Biochemist: The target is an N-acetyltransferase domain-containing protein. Its site sets a helical patch of alanines and leucines among arginines and aspartates, so a binder must cover a greasy surface while accommodating the charges around it.

The target reads: MSYSQQDSLLSPLRKAQSRLLYRQGRARDAADQAEVFHHAVMQGASQHYSLAQREAWAGALPRDGSAWLARQALYTTLVAECDGRCVGFLELDATRAHIVTLYVWPSLGGRGIGMQLLELAESQLRDAGMRRVIIEASLCLADSLAHRGWKSHGEEWVERAGERLPRHSMSKGLH

Our 72-residue starting minibinder reads: SIEDLDPDDPDDLGKIRKSFVKFLRKNLEIKSYKELKKTKEFKRFARVVTRKGNEIAYQQLQYIFEEFLKRQ

Computed backbone of the complex, before any changes:
Amino acid sequence: MSYSQQDSLLSPLRKAQSRLLYRQGRARDAADQAEVFHHAVMQGASQHYSLAQREAWAGALPRDGSAWLARQALYTTLVAECDGRCVGFLELDATRAHIVTLYVWPSLGGRGIGMQLLELAESQLRDAGMRRVIIEASLCLADSLAHRGWKSHGEEWVERAGERLPRHSMSKGLH
Amino acid sequence: SIEDLDPDDPDDLGKIRKSFVKFLRKNLEIKSYKELKKTKEFKRFARVVTRKGNEIAYQQLQYIFEEFLKRQ
């Protein structure tokens, strides 16, 4: 076994981390969006939401890409791509300066993907002259946002299929 | 026009859907799907997206409208 085989093993890991590509969402991403959403909710949110809450939340949209494709007509969609697949996304209502959704594949959590998508959305809104941005942040996200200059305006609840899901209304000034 | 676009091409379908959202933005008085379905403009969009028999594309016009209303 040559030295290049061991270097190749390390190289793919480093290349995968450095080959995150951030771009506009496309129709081909919709199926991956459905899977990212489902797994981010069912596995990624397990520390803050019960199984019943997560099932109600994940069931709000079909697991196939049909709804996510349709939503691309309503929102600016930003995608984090890794190895040709969407592994995270953000939906932005640019006219209302409102981040509608932000989801990242759970096993890739903690790598800054969500924060990079967020920064791109903030930059786009700032370039468009918006003075602030809003989000209804899940409990999974709220503490992270608070540490990044977002202000919480209080806890609220949303109902999905008979379950109550707490979240935080939050905003940030853009300069 | 949207009649020149291919509803089986994902990029063209996206353009048709964005045109539909532009129509909704210009017609905020439409408050229900029942009202929407009576308009000439919706019937035009419906014909274009179903031209090749795609029932899912038709159902997604309703979904888009309902999501649009939530944002108003």

Structural biologist: Binder helices 1 and 4 lie against the target's A70, A73 and L74, while binder R71 reaches target D93. All structures and binding effects here come from prediction, not laboratory measurement.

Biochemist: Each trial mutates the incumbent, the best binder so far. Does Q59E increase binding, decrease it or leave it unchanged?

Structural biologist: Predicted binding decreases. Neither side chain at this helix 4 position makes steady contact with the target, so the contacts offer no explanation.

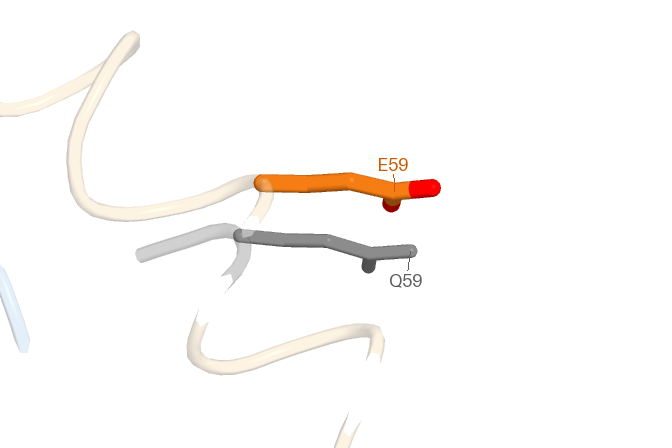
Q59E, with no target residue near enough to draw; close-ups show old side chains in gray, new ones in orange and target residues in blue. The close-ups each come from a single predicted structure, whose polar contacts are dashed; only those that persist from model to model count as bonds in the text.

Biochemist: What does Q60V, next door, do?

Structural biologist: It enhances predicted binding and joins the incumbent. Glutamine touches only the target's S66, whereas valine also reaches L69 and A70. A nonpolar side chain probably suits that greasy surface.

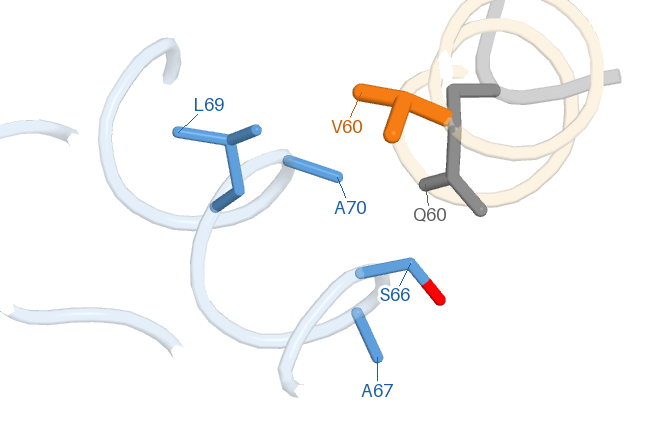
Q60V beside target S66, A67, L69 and A70.

Biochemist: Do S1G, R17F, E29G and E67R together help, hurt or neither?

Structural biologist: They hurt badly in the model, which finds no reliable pose. Binder E67 normally forms a salt bridge with target R71, so reversing its charge may cause repulsion, though the other mutations could contribute.

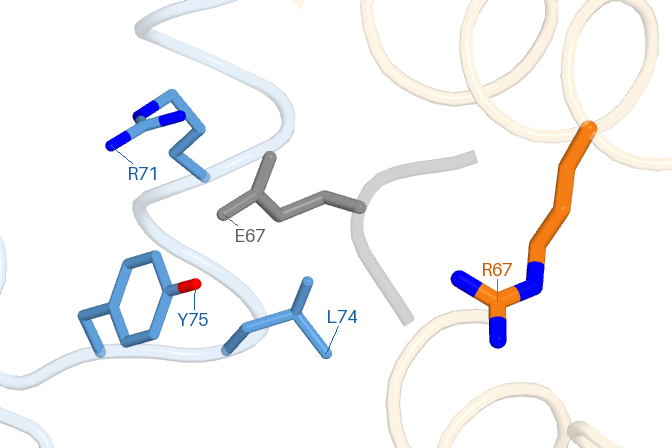
E67R, laid onto the earlier pose, near target R71, L74 and Y75.

Biochemist: What happens with R17E, I56M, Y63F and F68M?

Structural biologist: Binding is expected to deteriorate. Binder residue 17 moves from target L69 to A70, and ring 63 trades target P62 and S66 for A70 and R71. M56 makes no steady contact, and M68 keeps target L74. No single cause stands out.

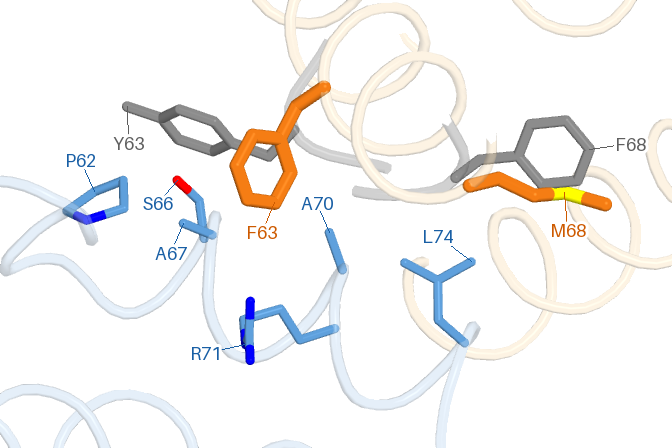
Y63F and F68M with target P62, S66, A67, A70, R71 and L74.

Biochemist: Does the binder attach better after V21Y, I64L, E67L and R71V?

Structural biologist: No, the prediction is far worse, and the pose shifts. Binder Y21 and L67 only graze target L74. Valine cannot replace binder R71's salt bridge to target D93 or its hydrogen bonds to H98 and R96, which may account for part of the loss.

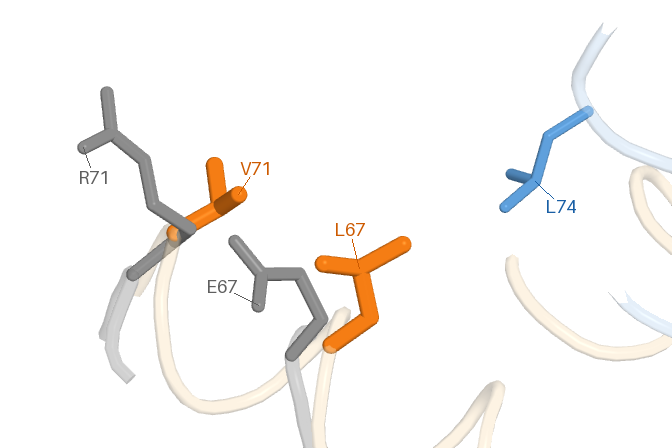
R71V and E67L near target L74, with the old binder laid onto the new pose.

Biochemist: How would you classify R17Y?

Structural biologist: As a predicted increase, so it carries forward. On helix 1, arginine touches target L69, while tyrosine covers both L69 and A70, plausibly a better match for nonpolar side chains. Binder D9 and D11 also gain salt bridges to target R28.

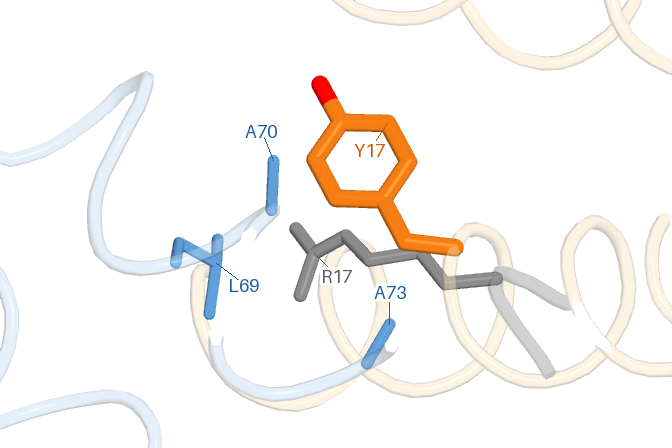
R17Y against target L69, A70 and A73.

Biochemist: What does Y63F do by itself?

Structural biologist: It impairs modelled binding. Tyrosine rests against the target's L61, A67, A70 and R71, and hydrogen-bonds to that arginine. Phenylalanine keeps only A70, suggesting that the hydroxyl helps seat the ring.

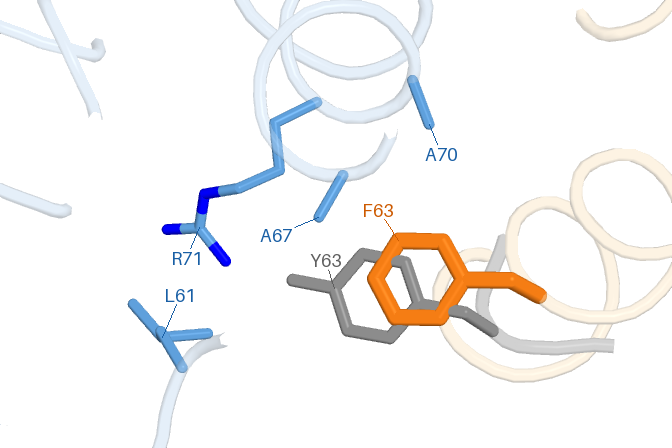
Y63F among target L61, A67, A70 and R71.

Biochemist: How do you rate P10E, I56K, V60M and E67I?

Structural biologist: They help, by prediction, and all four enter the incumbent. Binder K56 gains a salt bridge with target D64, and the longer M60 spreads over target S66, A67 and A70. Binder I67 keeps target L74 but gives up the bridge to target R71, and E10 remains peripheral. The bridges to target R28 also go. The new contacts apparently outweigh these losses, but no mutation can claim the credit alone.

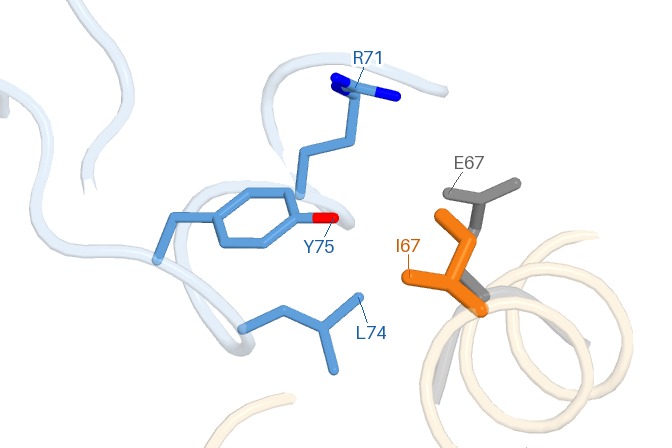
E67I beside target R71, L74 and Y75.

Biochemist: What becomes of binding with E10D, L13Y, K56P and I64D?

Structural biologist: It is predicted to deteriorate sharply, with no dependable pose. Proline removes the lysine that pairs with target D64 and may distort helix 4. Aspartate puts a charge where binder I64 covers target A70 and L74. Both are plausible causes, though neither is isolated.

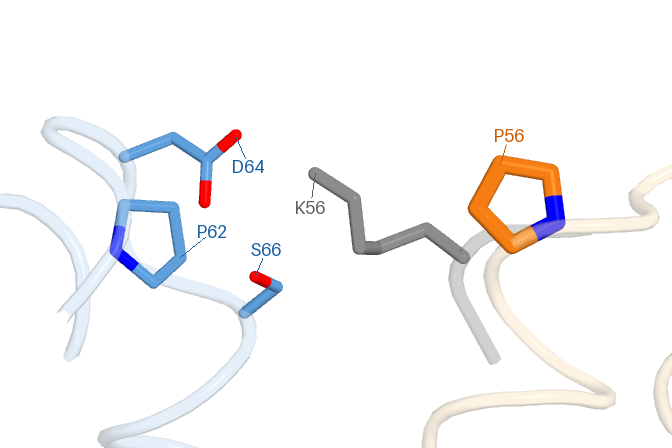
K56P, laid onto the earlier pose, near target P62, D64 and S66.

Biochemist: Does Y17P make it attach better?

Structural biologist: No, far less well in the model. The ring covering target L69 and A70 gives way to a proline that merely brushes L69 and A73, and binder K56 and M60 lose packing too. Proline lacks a backbone NH, so it may also disturb helix 1.

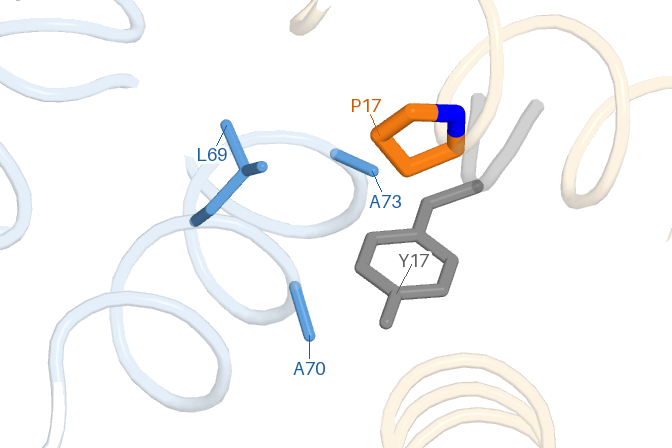
Y17P facing target L69, A70 and A73.

Biochemist: Is binding increased, decreased or unchanged by L13I?

Structural biologist: Essentially unchanged, as computed, so leucine stays. Both isomers sit against target L69 from helix 1, and the branching seems to matter little.

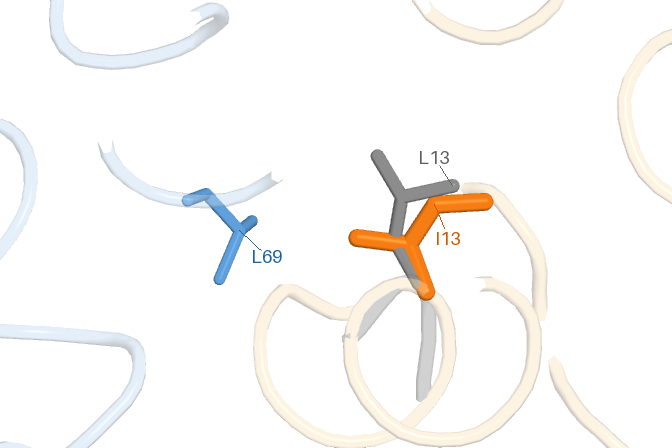
L13I next to target L69.

Biochemist: Explain the effect of M60F, F68Y, R71Q and Q72P.

Structural biologist: They impair predicted binding. Binder F60 keeps methionine's partners and P72 touches target R96, but Y68 nearly loses target L74. Binder Q71 hydrogen-bonds to target R96 yet lets go of Y75, D93 and H98. The changes at 68 and 71 look the likelier causes.

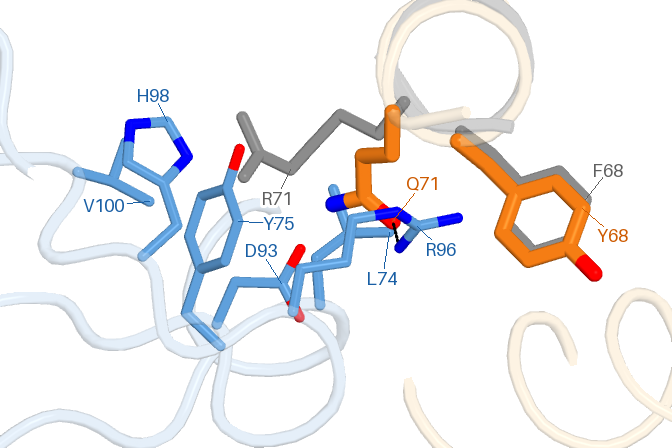
R71Q and F68Y with target L74, Y75, D93, R96, H98 and V100.

Biochemist: Your rating for E10S, Y63Q, I67Q and R71Y?

Structural biologist: They are predicted to hurt greatly. Binder Q63 has no steady contact, and Y71 retains only a backbone hydrogen bond with target R96. Binder Q67 gains a hydrogen bond to target Y75, apparently too little compensation, while S10 stays marginal.

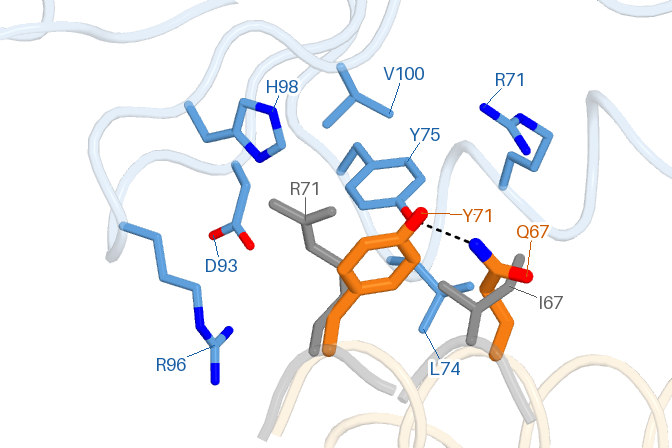
R71Y and I67Q with target R71, L74, Y75, D93, R96 and H98.

Biochemist: What happens when the binder carries Q72A?

Structural biologist: Modelled binding stays about level, and the incumbent stands. This terminal glutamine only skims target R96, and alanine makes no steady contact. Binder R71 loses its hydrogen bond to target H98 but keeps the D93 salt bridge, which may matter more.

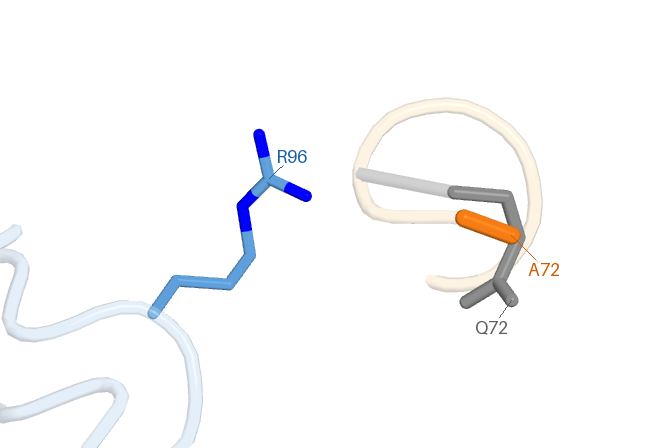
Q72A near target R96.

Biochemist: Is attachment better with D11E, L13Y, M60K and R71E?

Structural biologist: No, it is predicted to be far weaker. Binder E71 hydrogen-bonds to target Y75 but sits near target D93, probably replacing attraction with repulsion. Binder K60 takes over K56's bridge to target D64, adding no extra pair. Binder Y13 keeps target L69, and E11 remains on the fringe.

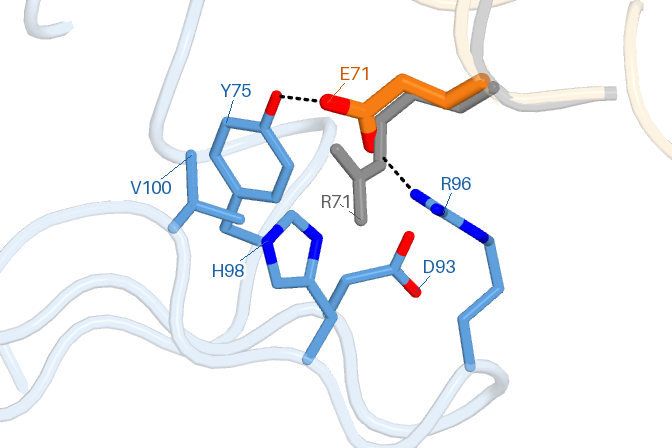
R71E among target Y75, D93, R96, H98 and V100.

Biochemist: And how would you classify E10R, Y17R, K18Q and K56V?

Structural biologist: As a large predicted decrease, with a shifted pose. Binder R10 approaches the like-charged target R28, Q18 loses target A73, and V56 cannot form the bridge to target D64. Binder R17 hydrogen-bonds to target Q72 and the L69 backbone instead of covering L69 and A70. Several of these changes probably add up.

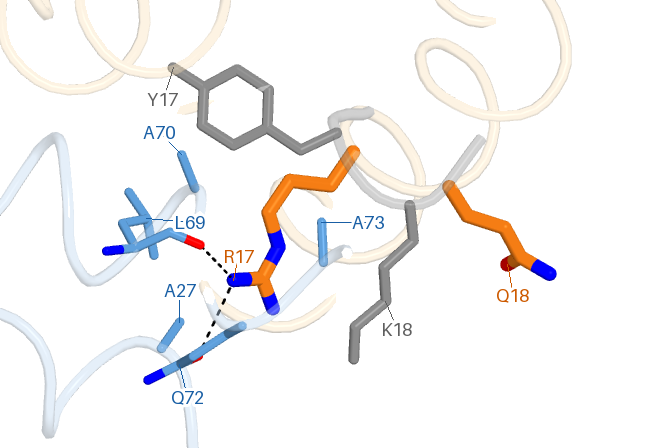
Y17R and K18Q with target A27, L69, A70, Q72 and A73.

Biochemist: Which design comes out best?

Structural biologist: The incumbent carrying P10E, R17Y, I56K, Q60M and E67I relative to the start. Its predicted binding is far better, with a confidently modelled interface.

Its sequence is: SIEDLDPDDEDDLGKIYKSFVKFLRKNLEIKSYKELKKTKEFKRFARVVTRKGNEKAYQMLQYIFEIFLKRQ

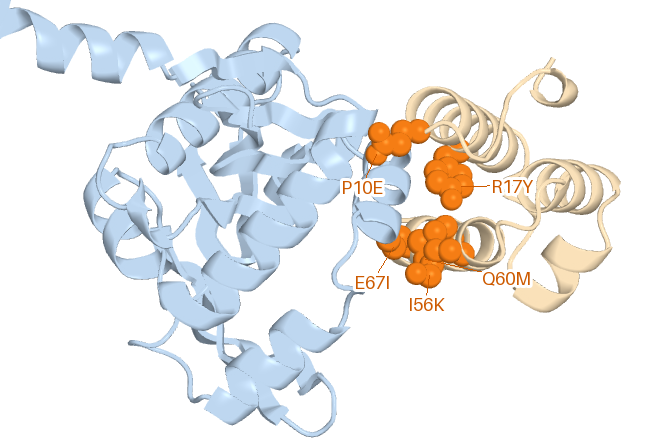
The final complex, with the target pale blue, the binder pale orange and side chains differing from the start as orange spheres.

Biochemist: So what does this target want from a binder?

Structural biologist: The predictions favor nonpolar cover for the target's helix from S66 to L74, supplied by binder L13 or I13, Y17, V21, M60, I64, I67 and F68. Around that, they favor polar partners: binder Y63 for target R71, binder K56 for target D64, and binder R71 for target D93. Single mutations support both tyrosines and a nonpolar residue at 60. The case for K56 and binder R71 is less direct, since they only change alongside other residues.

The predictions argue against proline at binder position 17, losing the hydroxyl at 63 and glutamate at 59. More tentatively, avoid a charge at 64, arginine at 10 or 67, and replacing the arginine at 71.